# Redesigning an antibody against a DUF1841 protein

The target is a DUF1841 family protein from Bacteroidota: MNAKEVLKQQFMAIVNNQLREGEPPETALALQRLVGEGYAEADARAMIAQCVAVEIYQVMQNEEPFNLARYLRNLSNLPQTPEES

The starting antibody Fv, numbered sequentially along each chain: VH: QVQLVQSGAEVKKPGASVKVSCKASGYNIDSYETNWVRQATGQGLEWMGGMFARFNVTGYAQKFQGRVTMTTNTAISTAYMELSSLRSEDTAVYYCVRGNLVKDGGNYGAVFDPWGQGTLVTVSS VL: QSVLTQPPSASGTPGQRVTISCSGSSSNIGGFIVSWYQQLPGTAPKLLIYSNDERPSGVPDRFSGSKSGTSASLAIGGLQSEDEADYYCAAGDDSSTDLLVFGGGTRLTVL

Modelled complex:
């Protein structure tokens, strides 16, 4: 929630690029699933952006590459809070 | 070790543009967002925008939307901020800063560390 | 107008404890991490406090931060002449597209 709001332009831009390009396709699938479960589209996008934030944090703090497998796992588990491991 | 070094002071006329450079050392500029903050003489700090080079994304403060462009040349570890259609009220020191994420519990927030030394841009006729 | 309100000035004598307030709202301090920046005369700001109350390496433990509700506070114990500077709080803000909003700054004078 708060991480979404602090970095909202940049993280939302990443999410929007993924949706526009269809890559990875799991981002659009997660959005569709969450909206189908009754979440507002804005809230669903914010939850996806939190999964992006986890990966950006790891890149910045630990100089680790963006971990696609962890990102996809976190998307599938939404609305559960993204895991960092 | 971690350091941002900016280009020198500029004097410009109203209507001109200025491009300030910011060279990063001691870290991979591609892994962090580079942000720009300005400070008019005797005034406070004002966030202008940032660029995350790895993802080729930018975010600009609404006040500067349409007048500011932020870019990064990762091959030379240098970020740039260009401000166009300069006015006298754009006279300020312009800082580049490394954006970092910090945590408090499960929440992330942005902090700026380190800061460049600043670049004075004077806009006068 | 600054979104975050700080007193424009503060003062103390060496050895005293001073506090600098930062007042916001539920849209910023109430929901976001607060950071503090110190700007010594003629220099760039530097990160002083992050994550509301954490100190970066190299910042003395006489600097402390706290947050309660929609307000934050910076405390400086054992005041020294070198603490004479401008101090800025910063936080995110739900009502803004800006990454961070800053307080208006507090000029601390050590008498």
């Amino acid at each position: 929630m708060n991480a979404k709001e602090v970095l909202k332009q940049q993280f939302m831009a990443i999410v929007n690029n993924q949706l526009r390009e269809g890559e990875p396709p799991e981002t659009a699938l997660a959005l569709q699933r969450l909206v189908g479960e009754g979440y507002a589209e804005a809230d669903a996008r914010a939850m996806i952006a939190q999964c992006v934030a986890v990966e950006i944090y790891q890149v910045m703090q630990n100089e680790e590459p963006f971990n696609l497998a962890r990102y996809l796992r976190n998307l599938s588990n939404l609305p559960q809070t993204p895991e960092e491991s | 070790q971690v350091q941002l070094v900016q280009s020198g002071a500029e004097v410009k006329k109203p209507g001109a543009s200025v491009k300030v450079s910011c060279k990063a050392s001691g870290y991979n500029i591609d892994s962090y967002e580079t942000n720009w903050v300005r400070q008019a003489t005797g005034q406070g700090l004002e966030w202008m925008g940032g660029m995350f080079a790895r993802f080729n994304v930018t975010g600009y403060a609404q006040k500067f939307q349409g007048r500011v462009t932020m870019t990064t040349n990762t091959a030379i570890s240098t970020a740039y901020m260009e401000l166009s259609s300069l006015r006298s009220e754009d006279t300020a020191v312009y800082y580049c800063v490394r954006g970092n994420l910090v945590k408090d519990g499960g929440n992330y927030g942005a902090v700026f560390d380190p800061w460049g030394q600043g670049t004075l841009v004077t806009v006068s006729s | 107008q600054s979104v975050l309100t700080q007193p424009p000035s503060a003062s103390g004598t060496p050895g005293q404890r001073v506090t600098i307030s930062c007042s916001g709202s539920s849209s910023n301090i109430g929901g976001f991490i607060v950071s503090w920046y110190q700007q010594l005369p003629g220099t760039a700001p530097k990160l002083l406090i992050y994550s509301n109350d954490e100190r970066p390496s190299g910042v003395p433990d006489r600097f402390s931060g706290s947050k309660s509700g929609t307000s934050a506070s910076l405390a400086i114990g054992g005041l020294q002449s070198e603490d004479e500077a401008d101090y800025y709080c910063a936080a995110g803000d739900d009502s803004s597209t800006d990454l961070l909003v800053f307080g208006g700054g507090t000029r601390l004078t050590v008498l």

All structures and outcomes here are computed rather than measured, so read every binding effect as a prediction.

## Round 1

Does VH Y32F+G59R+N100R+L101F improve binding, or is it a liability? VH Y32 and N100 touch target M60, VH G59 grazes target Q9 and Q10, and VH L101 packs against target L7 and Y57.

It's a large predicted liability, so the starting design remains the incumbent. No reliable pose emerges, though two bulky arginines may be hard to accommodate.

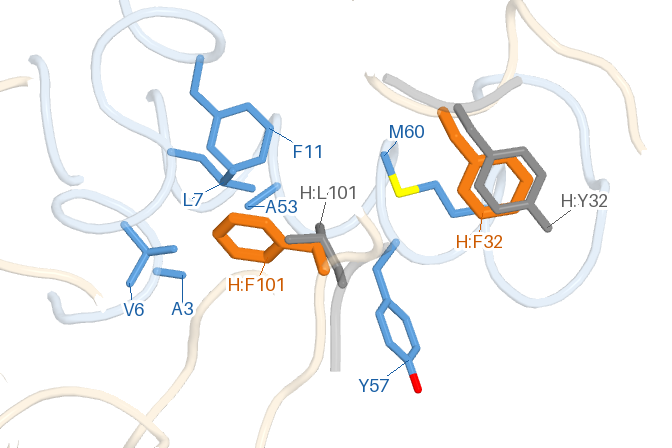
VH L101F+Y32F overlaid on the incumbent's pose, with old side chains gray, new ones orange and target residues, including L7, Y57 and M60, blue. In every panel, a dashed line is a polar contact in that particular model; a bond that most other predictions lack is treated as absent in the text.

## Round 2

Does VH Y108F with VL D94S+S96T+T97N give the target a stronger partner? VH Y108 rests against target A53 and Y57 and hydrogen-bonds to E84, while the VL residues meet target K8 and Q9.

No, a weaker one is predicted. The pose is uncertain, but phenylalanine lacks the hydroxyl that probably engages target E84.

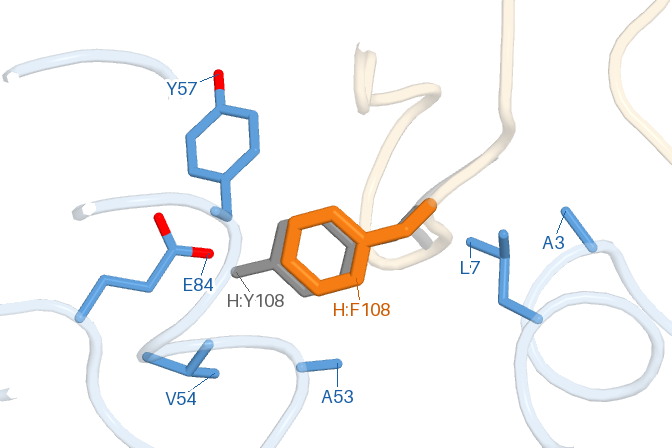
VH Y108F beside target A53, Y57 and E84.

## Round 3

Does VH Y32V+V57S+N100Q tighten or loosen the modeled complex? VH Y32 and N100 contact target M60, and VH V57 covers target Q10, A13 and I14.

It loosens the modeled complex greatly. New contacts are unresolved, but the smaller valine and polar serine plausibly sacrifice hydrophobic packing.

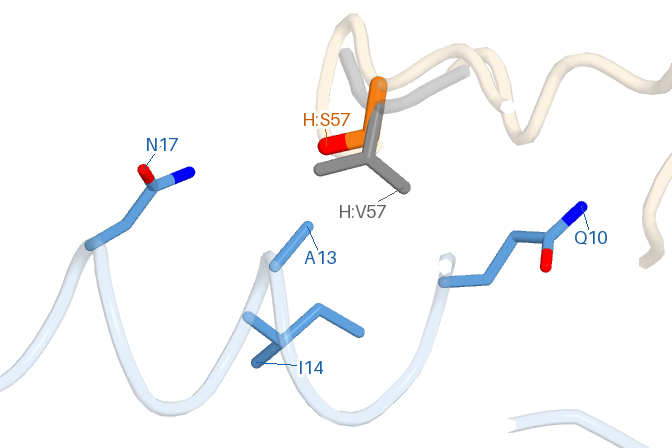
VH V57S overlaid on the incumbent's pose near target Q10, A13 and I14.

## Round 4

Does VH L101M+Y108R with VL T97G+L99S weaken or strengthen the binder's grip? Both VH residues lean on target Y57, VL T97 hydrogen-bonds to target Q9, and VL L99 meets target V6 and L7.

It sharply weakens the predicted grip. Without a trustworthy pose, lost aromatic and leucine packing is only a possible explanation.

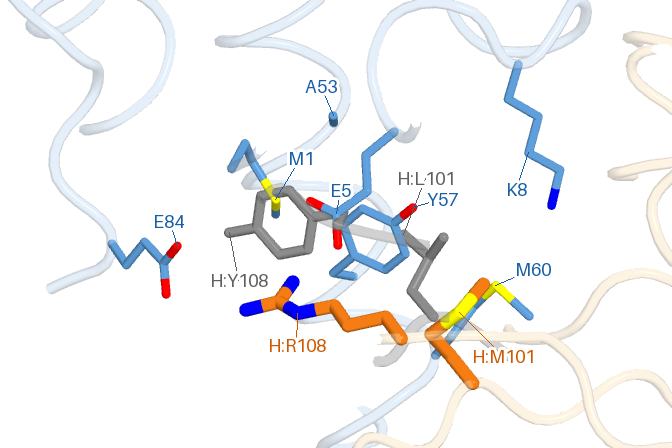
VH L101M+Y108R near target A53, Y57, M60 and E84.

## Round 5

Is VH V57F with VL T97K+L99F a stronger binder than the incumbent? The original residues line the target helix running through V6, L7, Q10, A13 and I14.

No, it is predicted to be weaker. Its placement is unclear, but all three side chains grow and may crowd that helix.

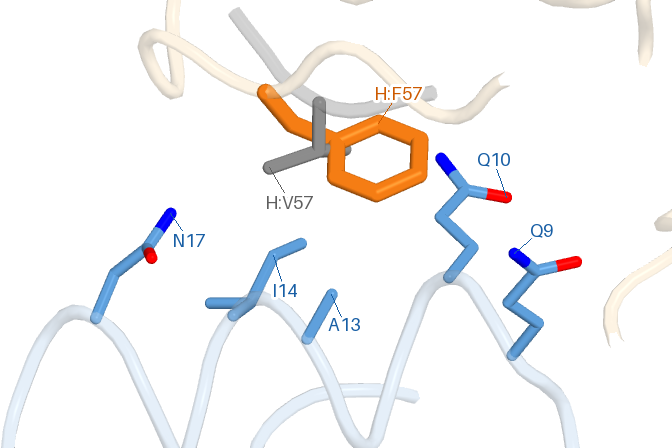
VH V57F beside target Q10, A13 and I14.

## Round 6

What happens to binding with VH F52V+G59L and VL F32H? VH F52 sits against target I56 and M60, VH G59 skims target Q9 and Q10, and VL F32 covers target E5 and V6.

Predicted binding goes down. The model offers no dependable arrangement, though removing two phenylalanines probably costs nonpolar contact.

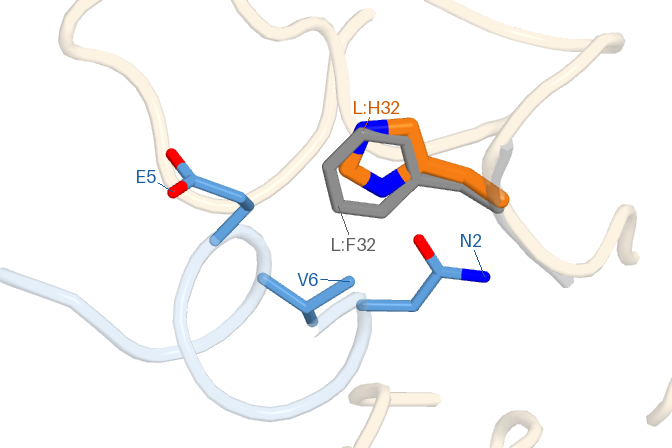
VL F32H overlaid on the incumbent's pose near target N2, E5 and V6.

## Round 7

Is VH N100E+Y108K an improvement or a liability? VH N100 brushes target M60, while VH Y108 engages target A53, Y57 and E84.

It's a major predicted liability, with no settled pose. Lysine could in principle pair with target E84, but charge may be a poor replacement for the ring. The added glutamate could also be responsible.

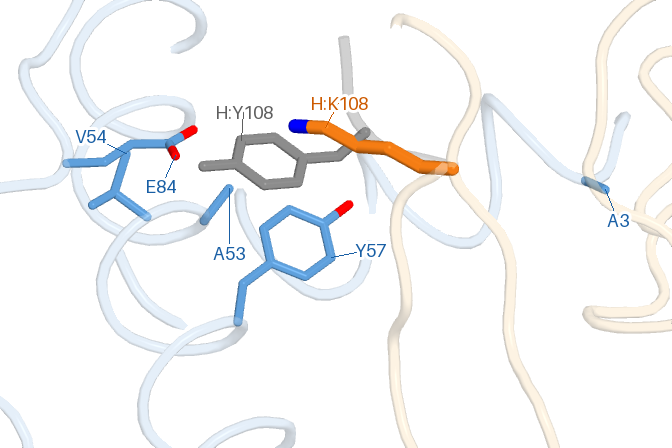
VH Y108K near target A53, Y57 and E84.

## Round 8

Does VH S31Y+F55Y with VL D94S make a stronger partner? VH S31 only grazes target V59 and M60, VH F55 packs against target I14, I56 and F66, and VL D94 just reaches target K8.

Yes, a far stronger one is predicted, and it becomes the incumbent. VH Y31 spreads over target V59, E63 and E64, and neighboring VH Y32 gains packing and a hydrogen bond with target E63. VH Y55 keeps target I14 and I56, trading F66 for a backbone hydrogen bond with N17. VL S94 merely brushes target E5.

Filling underused space with a ring at VH 31 is an appealing explanation, although the three substitutions are not tested separately.

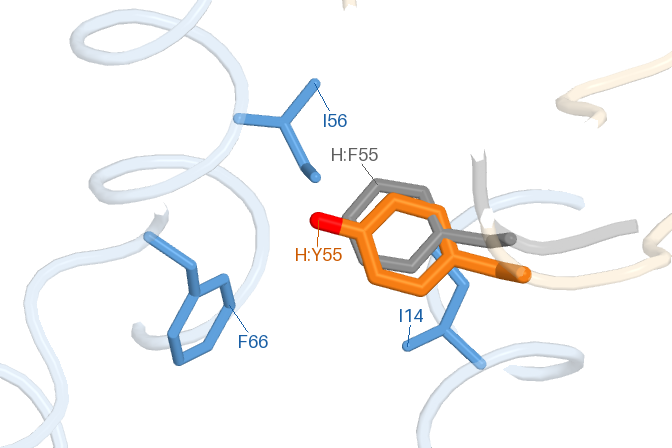
VH F55Y beside target I14, I56 and F66.

## Round 9

Does VH Y31A+L101F+K103L+Y108F tighten or loosen the complex? VH Y31 covers target V59, E63 and E64. The other three surround target Y57, with VH K103 and Y108 also bonding to target E84.

The computed complex loosens greatly and has no clear geometry. Losing the ring at VH 31 and both polar partners of target E84 could each contribute.

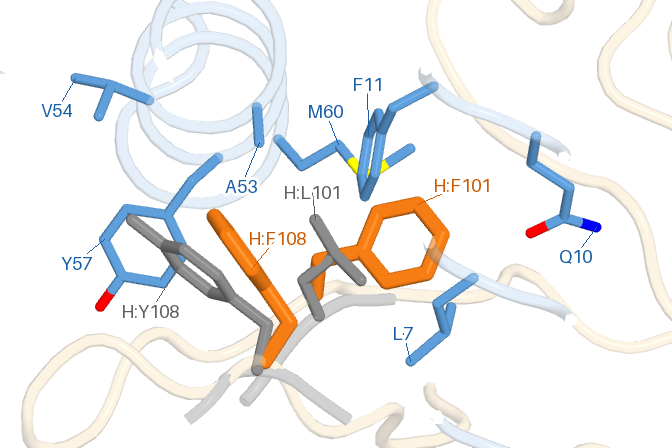
VH L101F+Y108F near target L7, F11, A53, Y57 and M60.

## Round 10

Does VH Y31L+F52I with VL L99Q strengthen or weaken the grip? VH Y31 lies across target V59, E63 and E64, VH F52 meets target I56 and M60, and VL L99 meets target V6 and L7.

It weakens the predicted grip severely. VH L31 retains only target V59, VH I52 switches to target Q10, and VL Q99 switches to target K8. Giving up these hydrophobic contacts and the reach of the tyrosine likely outweighs new backbone hydrogen bonds with target Q9 and Q10.

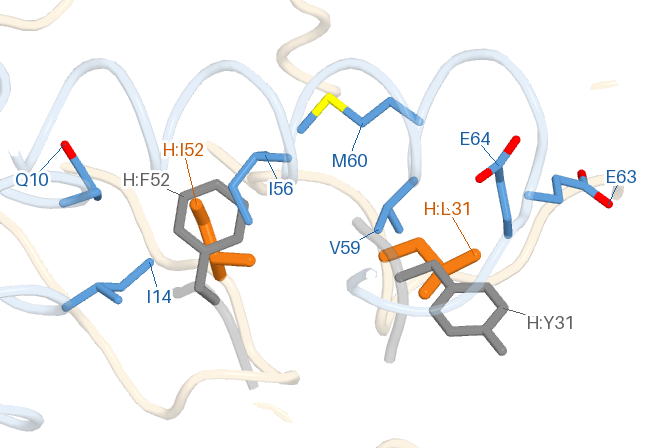
VH Y31L+F52I near target Q10, I56, V59, M60 and E63.

## Round 11

Is VH Y32K with VL S94N stronger than the incumbent? VH Y32 packs against target M60 and E63 and hydrogen-bonds to both, while VL S94 skims target E5.

No, it is modeled as weaker. VH K32 keeps target M60 but loses E63, despite the complementary charge. VL N94 reaches target N2, and VH E33 loses its hydrogen bond to target Q10. A polar ring may suit VH 32 better than a flexible cation.

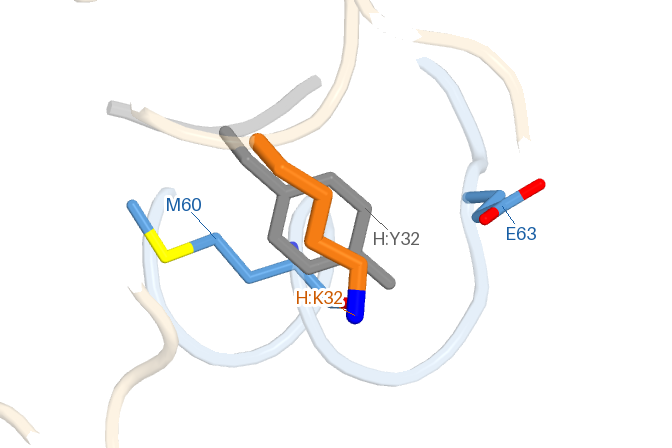
VH Y32K beside target M60 and E63.

## Round 12

How does binding respond to VH Y31M with VL D98K? VH Y31 spans target V59, E63 and E64, whereas VL D98 scarcely meets target V6.

It is expected to fall steeply. VH M31 holds only target V59, and VL K98 finds no lasting contact. Methionine repeats leucine's shortfall, suggesting that this patch prefers tyrosine's broad ring, though the VL charge reversal may also matter.

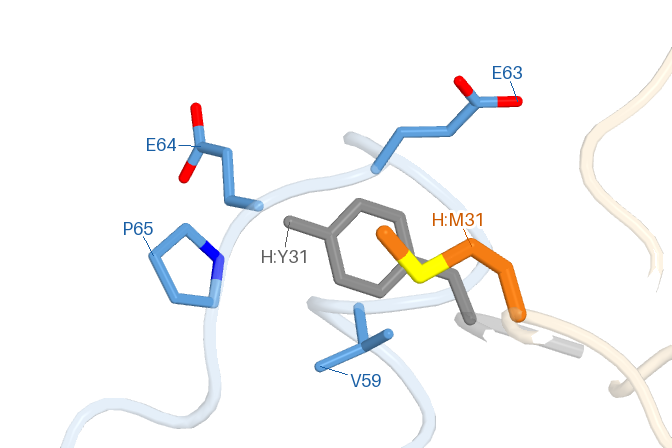
VH Y31M near target V59, E63, E64 and P65.

## Round 13

Does VH Y32H with VL S95I+S96T+T97G help binding or hinder it? VH Y32 engages target M60 and E63. VL S95 has no regular contact, and VL S96 and T97 lightly touch the target around V6 and Q9.

It improves predicted binding, and all four substitutions carry forward. VH H32 still packs against target M60 and hydrogen-bonds to E63, while the new VL residues make little contact. Elsewhere, VH Y31 reaches target P65, and backbone hydrogen bonds appear with target E63 and N17 as bonds to Q61 vanish.

Histidine may work because it preserves the link to target E63 that lysine loses, but its contribution is not isolated.

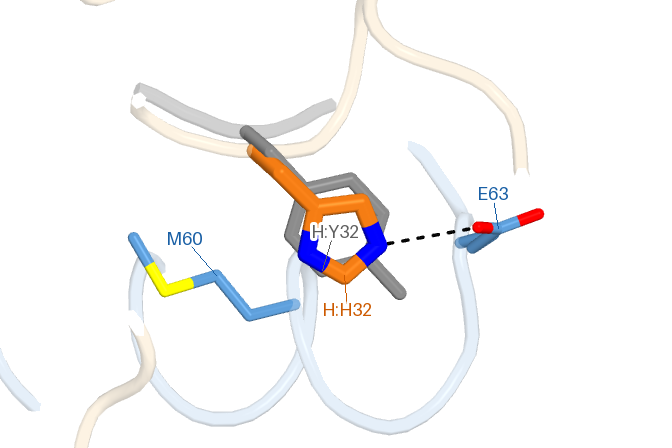
VH Y32H beside target M60 and E63.

## Round 14

Does VH E33D+G50A+K103M+Y108F offer the target a stronger partner? VH E33 rests on target M60, and VH G50 has no stable contact. VH K103 and Y108 flank target Y57 and hold target E84 through a salt bridge and a hydrogen bond, respectively.

No, the prediction is a much weaker one. VH M103 and F108 preserve the packing, but both bonds to target E84 disappear, suggesting that nonpolar contact alone is insufficient here. VH D33 also largely withdraws from target M60.

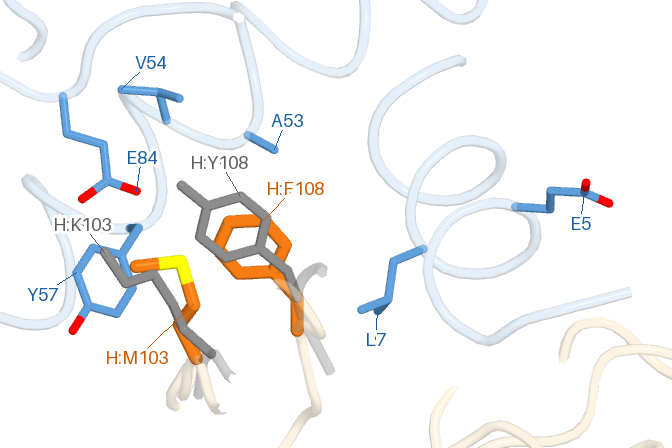
VH K103M+Y108F near target A53, Y57 and E84.

## Round 15

Does VH T58P+G109H tighten or loosen the complex? Neither original residue consistently touches the target.

It tightens the modeled complex greatly and becomes the incumbent. VH P58 only grazes target Q10, and VH H109 makes no steady contact, so their own contacts don't explain the gain. The pose shifts, however: VH W47 meets target V6, VH F52 adds target L7 and Q10, and backbone bonds to target N17 and E63 are lost. The benefit may come indirectly from reseating the binder.

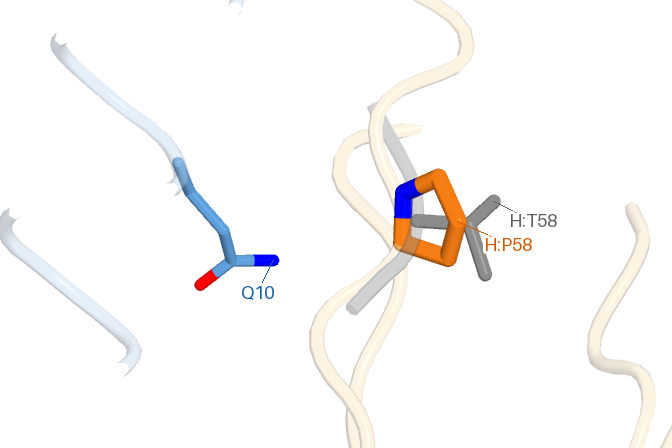
VH T58P beside target Q10.

## What this target wants

The best design overall, predicted to bind far better than the start, carries VH S31Y+Y32H+F55Y+T58P+G109H and VL D94S+S95I+S96T+T97G: VH: QVQLVQSGAEVKKPGASVKVSCKASGYNIDYHETNWVRQATGQGLEWMGGMFARYNVPGYAQKFQGRVTMTTNTAISTAYMELSSLRSEDTAVYYCVRGNLVKDGGNYHAVFDPWGQGTLVTVSS VL: QSVLTQPPSASGTPGQRVTISCSGSSSNIGGFIVSWYQQLPGTAPKLLIYSNDERPSGVPDRFSGSKSGTSASLAIGGLQSEDEADYYCAAGDSITGDLLVFGGGTRLTVL

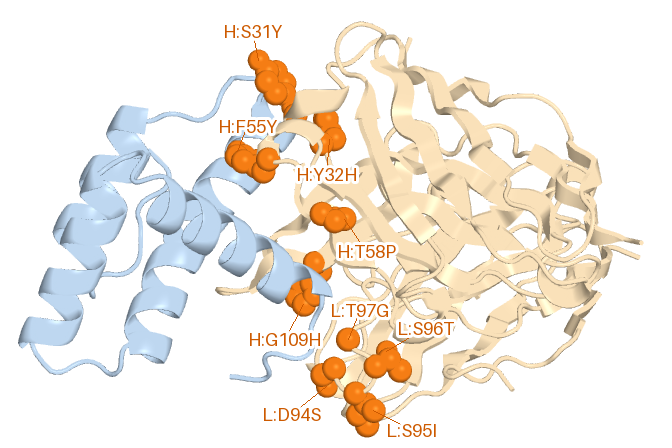
The final complex, with the target pale blue, the binder pale orange and side chains that differ from the start as orange spheres.

The predictions favor aromatic coverage of the target's helices and adjoining loop. That means tyrosine at VH 31 over target V59 and E63 through P65, histidine at VH 32 between target M60 and E63, phenylalanine at VH 52 against target L7, I56 and M60, and tyrosine at VH 55 on target I14 and I56.

They also favor retaining aliphatic VH V57, VH L101 and VL L99 against target I14, Y57 and L7, respectively. VH K103 and Y108 combine packing on target Y57 with polar bonds to E84, while VH P58 and H109 appear useful together despite little direct contact.

Designs fare worse in the model when they strip the rings from VH 31, 32 or 52, put phenylalanine or polar residues at those aliphatic positions, or replace the partners of target E84. Because every round combines substitutions, these preferences remain inferences about individual positions.